# Substitutions in an antibody Fv against a clostridial acyl carrier protein

The target is an acyl carrier protein from Clostridia.

Target sequence: MFERTVAILADHFDGDASEITRESALVDDLGLSSLEVITIVSEFESEFDIEVPDRVIPTLRTVGDIVDYLEKNAE

Starting Fv, numbered sequentially along each chain: VH: QVQLVQSGAEVKKPGSSVKVSCKASGYTFTRRFINWVRQAPGQGLEWMGRVNFNNGKTDYAEKFKKRVTITADKSTSTAYMELSSLRSEDTAVYYCARLISTEDGLAYWGQGTLVTVSS VL: EIVLTQSPDFQSVTPKEKVTITCSANSAVFFVYWYQQKPDQSPKLWVHGTSNLASGVPSRFSGSGSGTDFTLTINSLEAEDAATYYCHHDWDLPWTFGGGTKVEIK

Folding the sequences together gives this model.
Amino acid sequence: MFERTVAILADHFDGDASEITRESALVDDLGLSSLEVITIVSEFESEFDIEVPDRVIPTLRTVGDIVDYLEKNAE
Amino acid sequence: QVQLVQSGAEVKKPGSSVKVSCKASGYTFTRRFINWVRQAPGQGLEWMGRVNFNNGKTDYAEKFKKRVTITADKSTSTAYMELSSLRSEDTAVYYCARLISTEDGLAYWGQGTLVTVSS
Amino acid sequence: EIVLTQSPDFQSVTPKEKVTITCSANSAVFFVYWYQQKPDQSPKLWVHGTSNLASGVPSRFSGSGSGTDFTLTINSLEAEDAATYYCHHDWDLPWTFGGGTKVEIK
Repeated sequence: MFERTVAILADHFDGDASEITRESALVDDLGLSSLEVITIVSEFESEFDIEVPDRVIPTLRTVGDIVDYLEKNAE
Repeated sequence: QVQLVQSGAEVKKPGSSVKVSCKASGYTFTRRFINWVRQAPGQGLEWMGRVNFNNGKTDYAEKFKKRVTITADKSTSTAYMELSSLRSEDTAVYYCARLISTEDGLAYWGQGTLVTVSS
Repeated sequence: EIVLTQSPDFQSVTPKEKVTITCSANSAVFFVYWYQQKPDQSPKLWVHGTSNLASGVPSRFSGSGSGTDFTLTINSLEAEDAATYYCHHDWDLPWTFGGGTKVEIK
């Protein structure tokens, strides 16, 4: 799951994707705005055929938070 | 733990420049951006810009874009904010900050640097 | 640029009473952050993601809202809650803060 998550994030990260870890902050480490995070969440919804409720999106602060959500909620 | 320690207070004349330093300790590879935020006496918080510690890339608020230079020295874990053509309205406390916490629900702010601009 | 407008600018409130602070954005953001600042101190992250209390924040605080309108509530004001509160967004660059709401004990 982590590798698939990083693959999607890599198109939006201005840096070396191999440096991304579960602890990487989406905003202050990857440089993403919250708008960009929501755009990327839509890509995850499409890729994994899932829905991420609006109340969940603000809790996704690190790459690890995304991975954990996907592992729990994707088939 | 990340700790941000800033340089001391400064008194400057109009038209001069100031350069404030911010030394990060506990910095790790995953902590790339440092923000600069200022607060004039009795006023609110105003975001000035940020720098990527890893590659030096910057984003600036339009208001400051022509007068501010934000830099980072990875080898010393120190960020710098230089504001030129100082005016009396630039009198403020200048903070460096990591605005978004990841693990402990906390942001990290420097102690602030008072810059006073007076003739 | 997204402008965050806080209301009221100032509140003087009797201990144990409810405090309500609003933050209104001139265009939709998805969520906001709240900072607490006491005199001569750096701001502290208080609430993230609109409603998630930062570590160590008492449960008497709550945040709510969506779109353009957000609220920070203190359901029973304590003396240590006297401070200035700022909302903040990271929706799109540049980042901005609200103008602040100063809360005092009456």

All structures and binding outcomes here come from computational prediction, and none has been measured.

## Heavy-chain F33H

With heavy-chain F33H, predicted binding is far weaker than for the starting design. In CDR-H1, F33 packs against target D28 and G31 and forms a backbone hydrogen bond with D28. Histidine could keep that bond, but its smaller, more polar ring may cover this surface less well. The variant has no reliable pose in which to check, and the starting design remains the current lead.

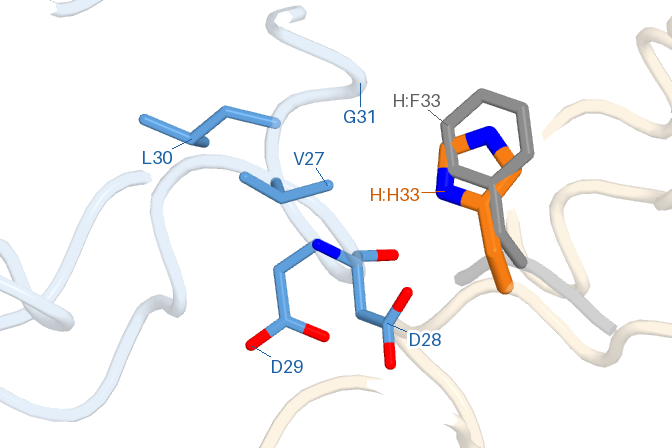
Heavy-chain F33H near target D28 and G31, with the old side chain in gray, the new one in orange and target residues in blue. Each close-up shows one of several predicted models, with close polar atoms joined by dashes; the text goes by what most predictions agree on, which may be fewer bonds.

## Heavy-chain E103Y

Heavy-chain E103Y ranks far worse and is dropped. E103, in CDR-H3, only grazes target E23, so replacing it with an uncharged ring might seem harmless. Yet the variant cannot be placed on the target with confidence, and that faint original contact does not explain why.

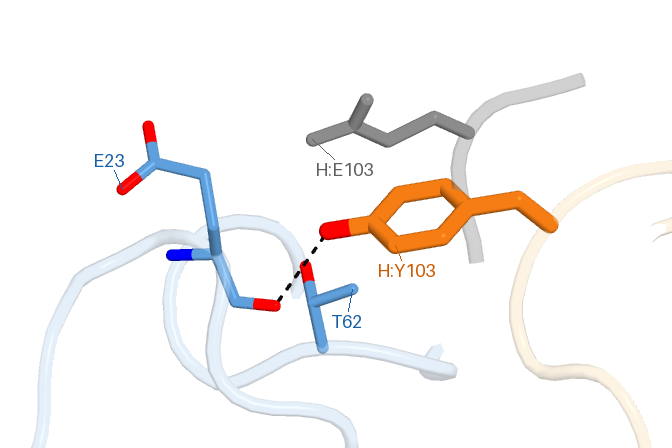
Heavy-chain E103Y with target E23 and T62.

## Heavy-chain L99H and light-chain F31A

Combining heavy-chain L99H with light-chain F31A makes predicted affinity decrease sharply. In the current lead, the backbone of CDR-H3 residue L99 hydrogen-bonds to target D28, while F31 in CDR-L1 rests on target S34 and P58. Alanine gives up the ring that covers the proline, and histidine may disturb the heavy-chain loop. With the pose uncertain, either could be responsible.

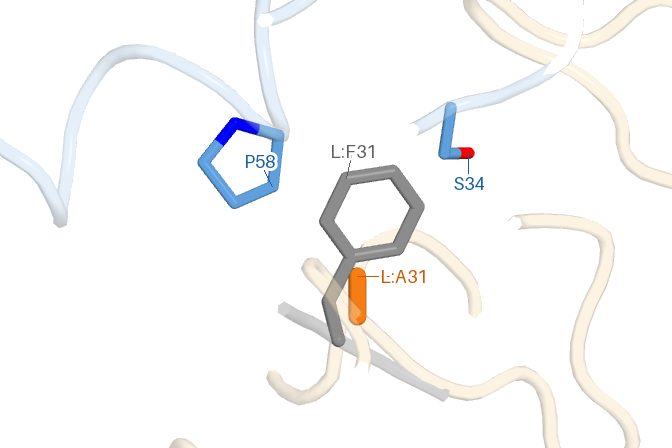
Light-chain F31A near target S34 and P58, with the variant overlaid on the earlier design's pose.

## Heavy-chain N35G and I100E, light-chain D92Y

The variant carrying heavy-chain N35G and I100E with light-chain D92Y is expected to be a much weaker binder. N35 and D92 only brush target D28 and S33, respectively. I100, in CDR-H3, is more involved, packing on target V27 and D28 and hydrogen-bonding to D28 through its backbone. Putting an acid beside that aspartate is a plausible problem, though no dependable pose emerges and the three changes cannot be separated.

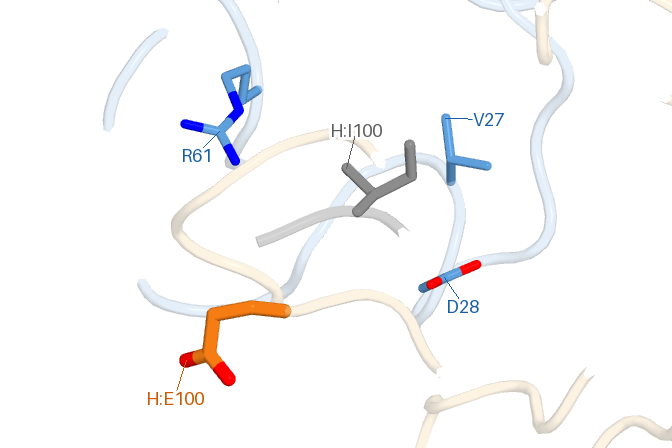
Heavy-chain I100E near target V27, D28 and R61, superimposed on the earlier design's pose.

## Heavy-chain G105A and light-chain W91R

Heavy-chain G105A together with light-chain W91R is computed to be unfavorable. G105, in CDR-H3, has only a faint contact with target R61. W91, in CDR-L3, lies across target S34, L35 and I38, with backbone hydrogen bonds to S33 and L35. A flexible, charged arginine probably suits this hydrophobic patch less than tryptophan does, although the new arrangement is too uncertain to confirm it.

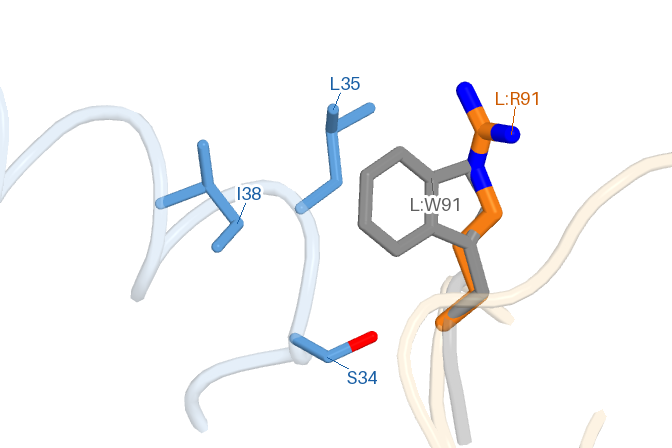
Light-chain W91R beside target S34, L35 and I38.

## Heavy-chain R31H and I100N

Predicted binding is much weaker with heavy-chain R31H and I100N, so the starting design is still the current lead. R31, in CDR-H1, sits at the edge of the interface by target D29, and I100 provides nonpolar packing on target V27. Again there is no trustworthy pose. Both polar replacements of I100 have now appeared in poor variants, which suggests a preference for a hydrophobic side chain, though neither was made alone.

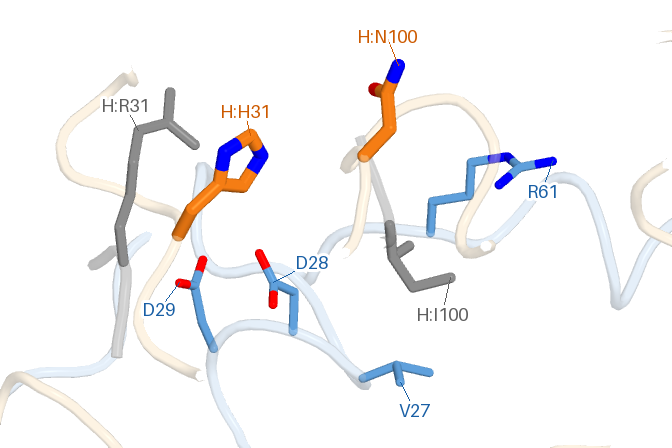
Heavy-chain R31H and I100N with target V27, D28, D29 and R61.

## Heavy-chain R31Y and F33Y

With heavy-chain R31Y and F33Y, predicted affinity increases, and this variant becomes the current lead. Y31 skims target D29 just as arginine did. Y33 preserves the packing on target D28 and G31 and the backbone bond to D28, while nearby heavy-chain N35 gains a hydrogen bond to D28. Unlike histidine, tyrosine keeps the full phenyl ring, which may be why it fits. The improvement belongs to the pair.

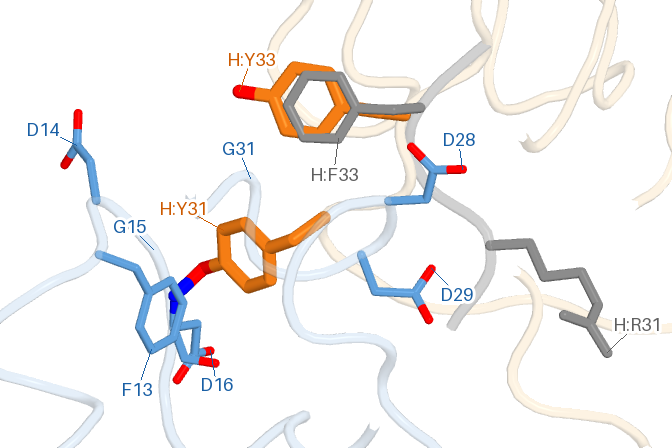
Heavy-chain F33Y and R31Y with target F13 through D16, D28, D29 and G31.

## Heavy-chain R98K and light-chain F31T

Heavy-chain R98K plus light-chain F31T ranks worse than the current lead. In CDR-H3, R98 forms a salt bridge with target D29 and a hydrogen bond to the backbone of target D28. Lysine pairs with both aspartates but loses that hydrogen bond. Light-chain T31 still meets target P58 but no longer packs on S34. Keeping the charge may not make up for losing arginine's broad hydrogen-bonding group, the phenyl ring, or both.

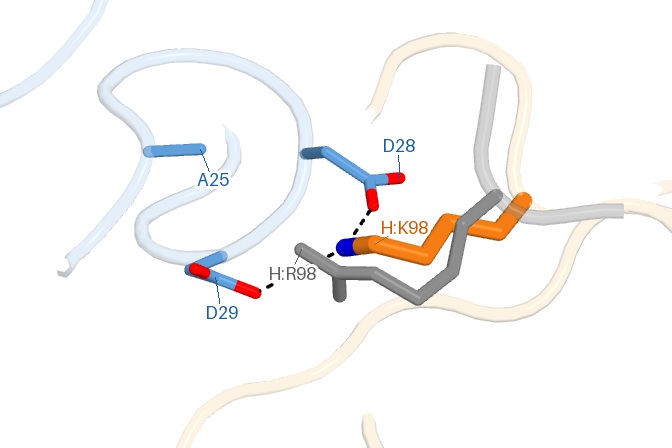
Heavy-chain R98K near target A25, D28 and D29.

## Light-chain F31K and D92Y

Light-chain F31K and D92Y together give weaker predicted binding. K31 trades the ring's packing on target S34 and P58 for a hydrogen bond to S34, and Y92 stays marginal, near target S33 and L35. Light-chain F30 also loses its packing on target D54, and heavy-chain N35 its bond to target D28. As with alanine and threonine, the result fits a preference for a ring at light-chain 31, but each replacement came with another substitution.

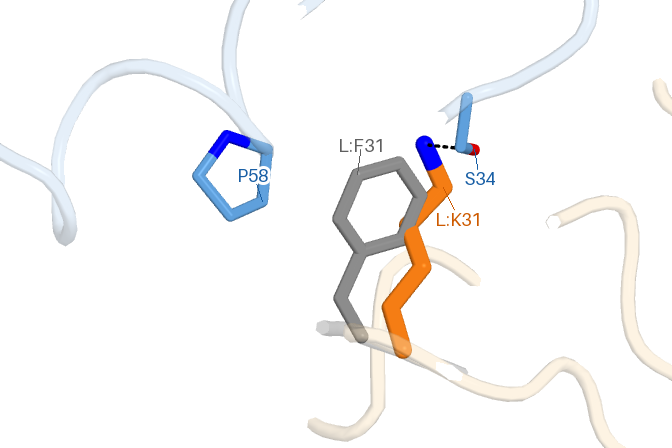
Light-chain F31K beside target S34 and P58.

## Light-chain W91L

On its own, light-chain W91L is computed to be unfavorable. Leucine keeps the backbone hydrogen bonds, adds one to target S34 and still packs on target L35, but no longer covers S34 or I38. Neighboring contacts shift: light-chain F30 trades target D54 and I57 for S34 and L35, and light-chain F31 picks up I57. Hydrophobicity alone seems insufficient here, and the breadth of tryptophan probably matters. The current lead keeps W91.

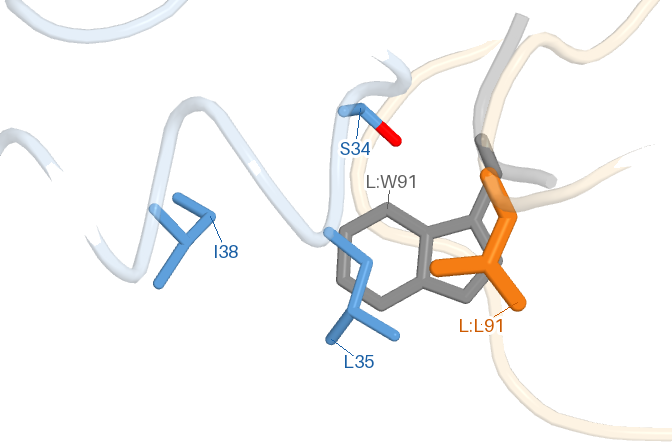
Light-chain W91L against target S34, L35 and I38.

## Heavy-chain S101G

Heavy-chain S101G is expected to be a stronger binder and takes over as the current lead. In the previous lead, this CDR-H3 serine only grazes target R61. Glycine makes backbone hydrogen bonds to both target D28 and R61, and the heavy-chain I100 backbone now bonds to R61 too. Meanwhile, heavy-chain Y33 shifts its packing from target D28 to L30, and heavy-chain N35 lets go of D28. Removing the side chain likely lets the loop bring its backbone closer to the target.

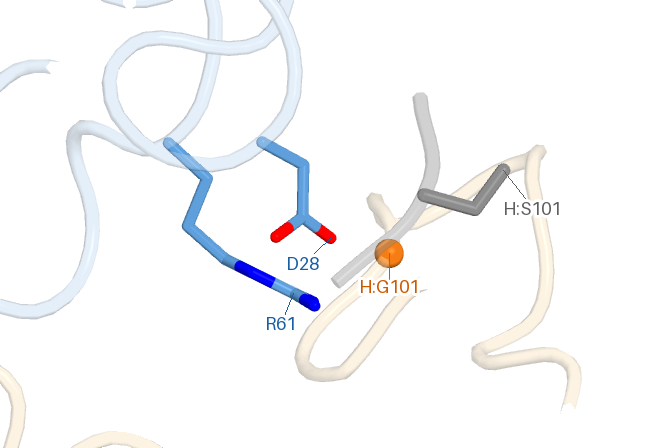
Heavy-chain S101G with target D28 and R61.

## Heavy-chain N54K and G105I

Predicted binding is stronger with heavy-chain N54K and G105I, and both are carried forward. In CDR-H2, N54 lightly touches target G15, D16 and E19, whereas lysine brushes only E19. Position 105 has no persistent target contact before or after, and heavy-chain Y33 moves from target L30 back to D28. A positive charge near this acidic stretch could help, as could a stiffer CDR-H3, but the contacts do not settle it.

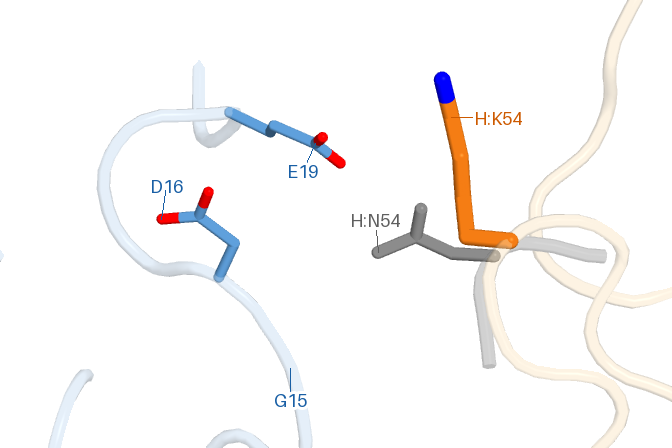
Heavy-chain N54K near target G15, D16 and E19.

## Heavy-chain R32E and N55E

When heavy-chain R32E and N55E are introduced, predicted affinity decreases, and the current lead stands. R32, in CDR-H1, packs on target D29, and glutamate puts a like charge next to that aspartate. In CDR-H2, position 55 goes from skimming target D14 to skimming D14 and G15. Repulsion from an acidic surface is a possible cause, though this pair cannot establish it.

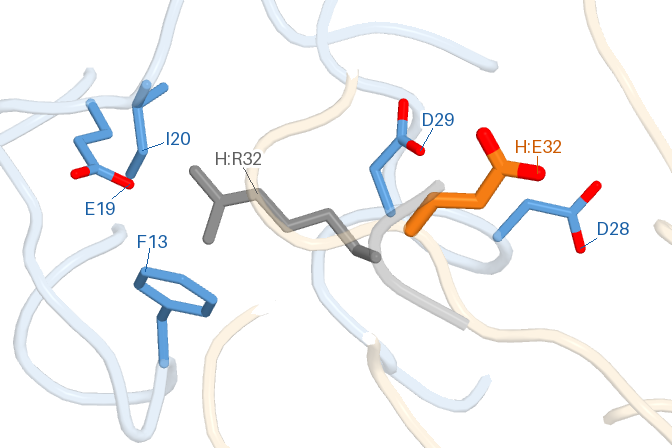
Heavy-chain R32E with target F13, E19, I20, D28 and D29.

## Heavy-chain N52L and N55E

Heavy-chain N52L with N55E leaves predicted binding about the same, and the current lead is retained. In CDR-H2, N52 has no lasting target contact, and leucine just reaches target D29. E55 hovers by target D14, G15 and D16, while heavy-chain K54 gains packing on target E19. Both substitutions stay peripheral, consistent with the small effect.

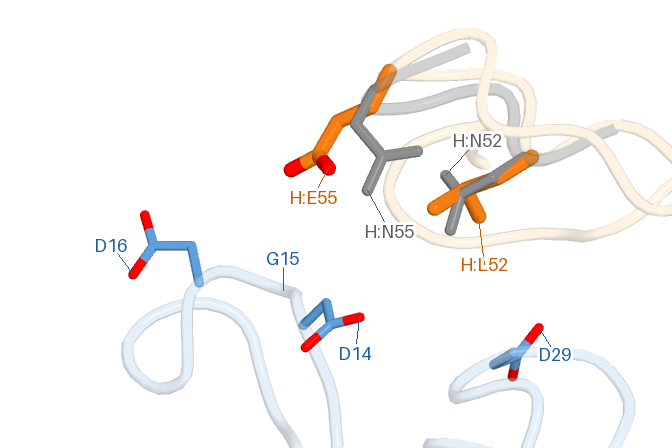
Heavy-chain N55E and N52L near target D14, G15, D16 and D29.

## Heavy-chain Y33F and T102S

Restoring phenylalanine with heavy-chain Y33F, alongside heavy-chain T102S, ranks far worse. F33 makes the same contacts with target D28 and G31 as tyrosine. In CDR-H3, however, T102 packs on target A25 and T62, which serine, lacking the methyl group, scarcely reaches. Elsewhere in the heavy chain, R50 and K57 lose packing on target G31 and D14, respectively, and R98 loses a salt bridge to target D28. The missing methyl is a reasonable suspect, but tyrosine's hydroxyl may matter too.

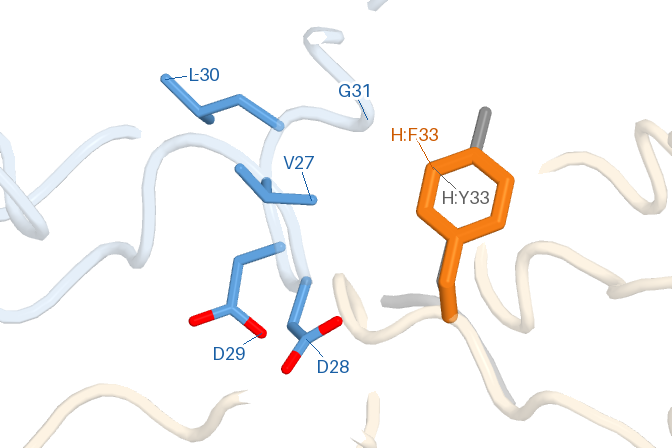
Heavy-chain Y33F beside target V27 through G31.

## Heavy-chain I100E and light-chain H48Y

The combination of heavy-chain I100E and light-chain H48Y is expected to be a weaker binder. E100 still packs on target V27 and adds hydrogen bonds to the target backbone, but it brings a negative charge close to target D28 and loses the backbone bond to target R61. In the light-chain framework, Y48 keeps histidine's packing on R61 without its hydrogen bond. New bonds form elsewhere, including from light-chain Y33 to R61, yet the heavy-chain R98 salt bridge to D28 disappears. Added hydrogen bonds apparently do not offset the repulsion and lost contacts.

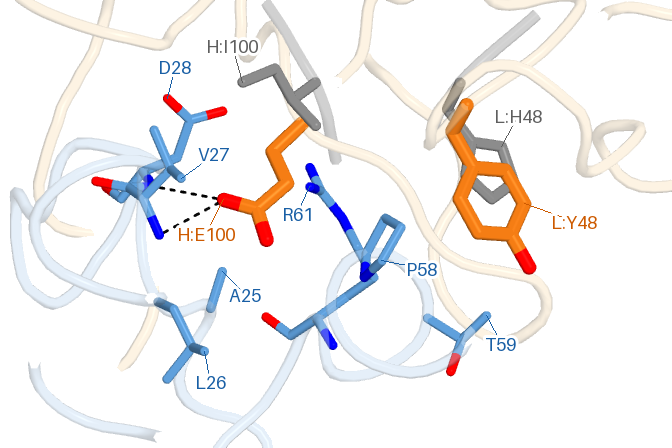
Heavy-chain I100E and light-chain H48Y with target V27, D28, P58 and R61.

## Heavy-chain R32E, N52L and N55E

Together, heavy-chain R32E, N52L and N55E are computed to be favorable, making this variant the current lead. E32 keeps arginine's packing on target D29 despite the like charge, L52 grazes D29, and E55 sits near the similarly charged target D16. Heavy-chain Y33 regains packing on target L30.

These contacts do not readily explain the gain. Without N52L the set ranks worse, and without R32E it makes little difference, so the substitutions appear to depend on one another. Charge repulsion alone is therefore an incomplete account of position 32.

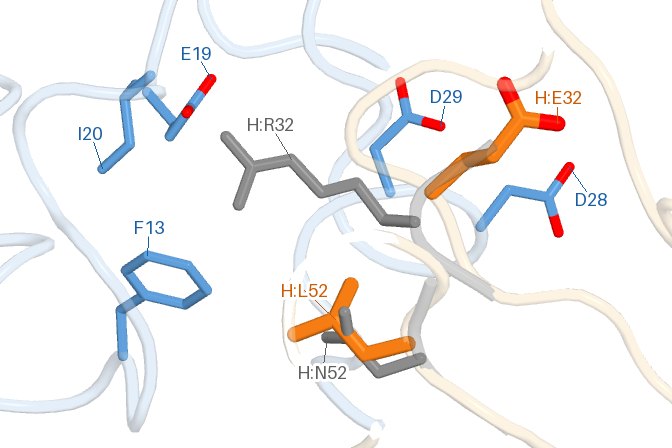
Heavy-chain R32E and N52L with target F13, E19, I20, D28 and D29.

## The final design

That last variant is the best overall, with a confidently modelled interface and far stronger predicted binding than the start. It carries heavy-chain R31Y, R32E, F33Y, N52L, N54K, N55E, S101G and G105I, and its light chain is unchanged.

Final Fv: VH: QVQLVQSGAEVKKPGSSVKVSCKASGYTFTYEYINWVRQAPGQGLEWMGRVLFKEGKTDYAEKFKKRVTITADKSTSTAYMELSSLRSEDTAVYYCARLIGTEDILAYWGQGTLVTVSS VL: EIVLTQSPDFQSVTPKEKVTITCSANSAVFFVYWYQQKPDQSPKLWVHGTSNLASGVPSRFSGSGSGTDFTLTINSLEAEDAATYYCHHDWDLPWTFGGGTKVEIK

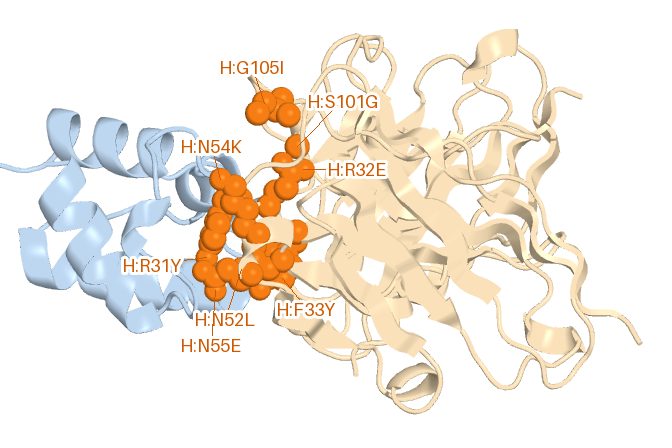
The whole final complex, with the target in pale blue, the binder in pale orange and side chains that differ from the start as orange spheres.

## What this target wants from a binder

Around target V27 through G31, the predictions favor tyrosine at heavy-chain 33, arginine at 98 to pair with target D28 and D29, and hydrophobic isoleucine at 100. Glycine at heavy-chain 101 lets the backbone bond to target D28 and R61. Heavy-chain T102 packs on target A25 and T62, and light-chain H48 also engages R61.

Along target S34, L35 and I38, and across to I57 and P58, they favor broad aromatic side chains: light-chain W91, F30 and F31. Light-chain D90 adds hydrogen bonds to target S34.

At the target's acidic edge, the final model pairs heavy-chain K54 with target E19 and heavy-chain K57 with target D14, while heavy-chain Y31 now packs on target F13, D16 and E19. The glutamates at heavy-chain 32 and 55 are favored only in company with heavy-chain L52, so they are no general argument for adding acids.

The predictions argue against histidine at heavy-chain 33, tyrosine at heavy-chain 103 and leucine at light-chain 91, each tested alone. Combined substitutions also suggest avoiding polar side chains at heavy-chain 100, serine at heavy-chain 102, arginine at light-chain 91 and loss of the ring at light-chain 31.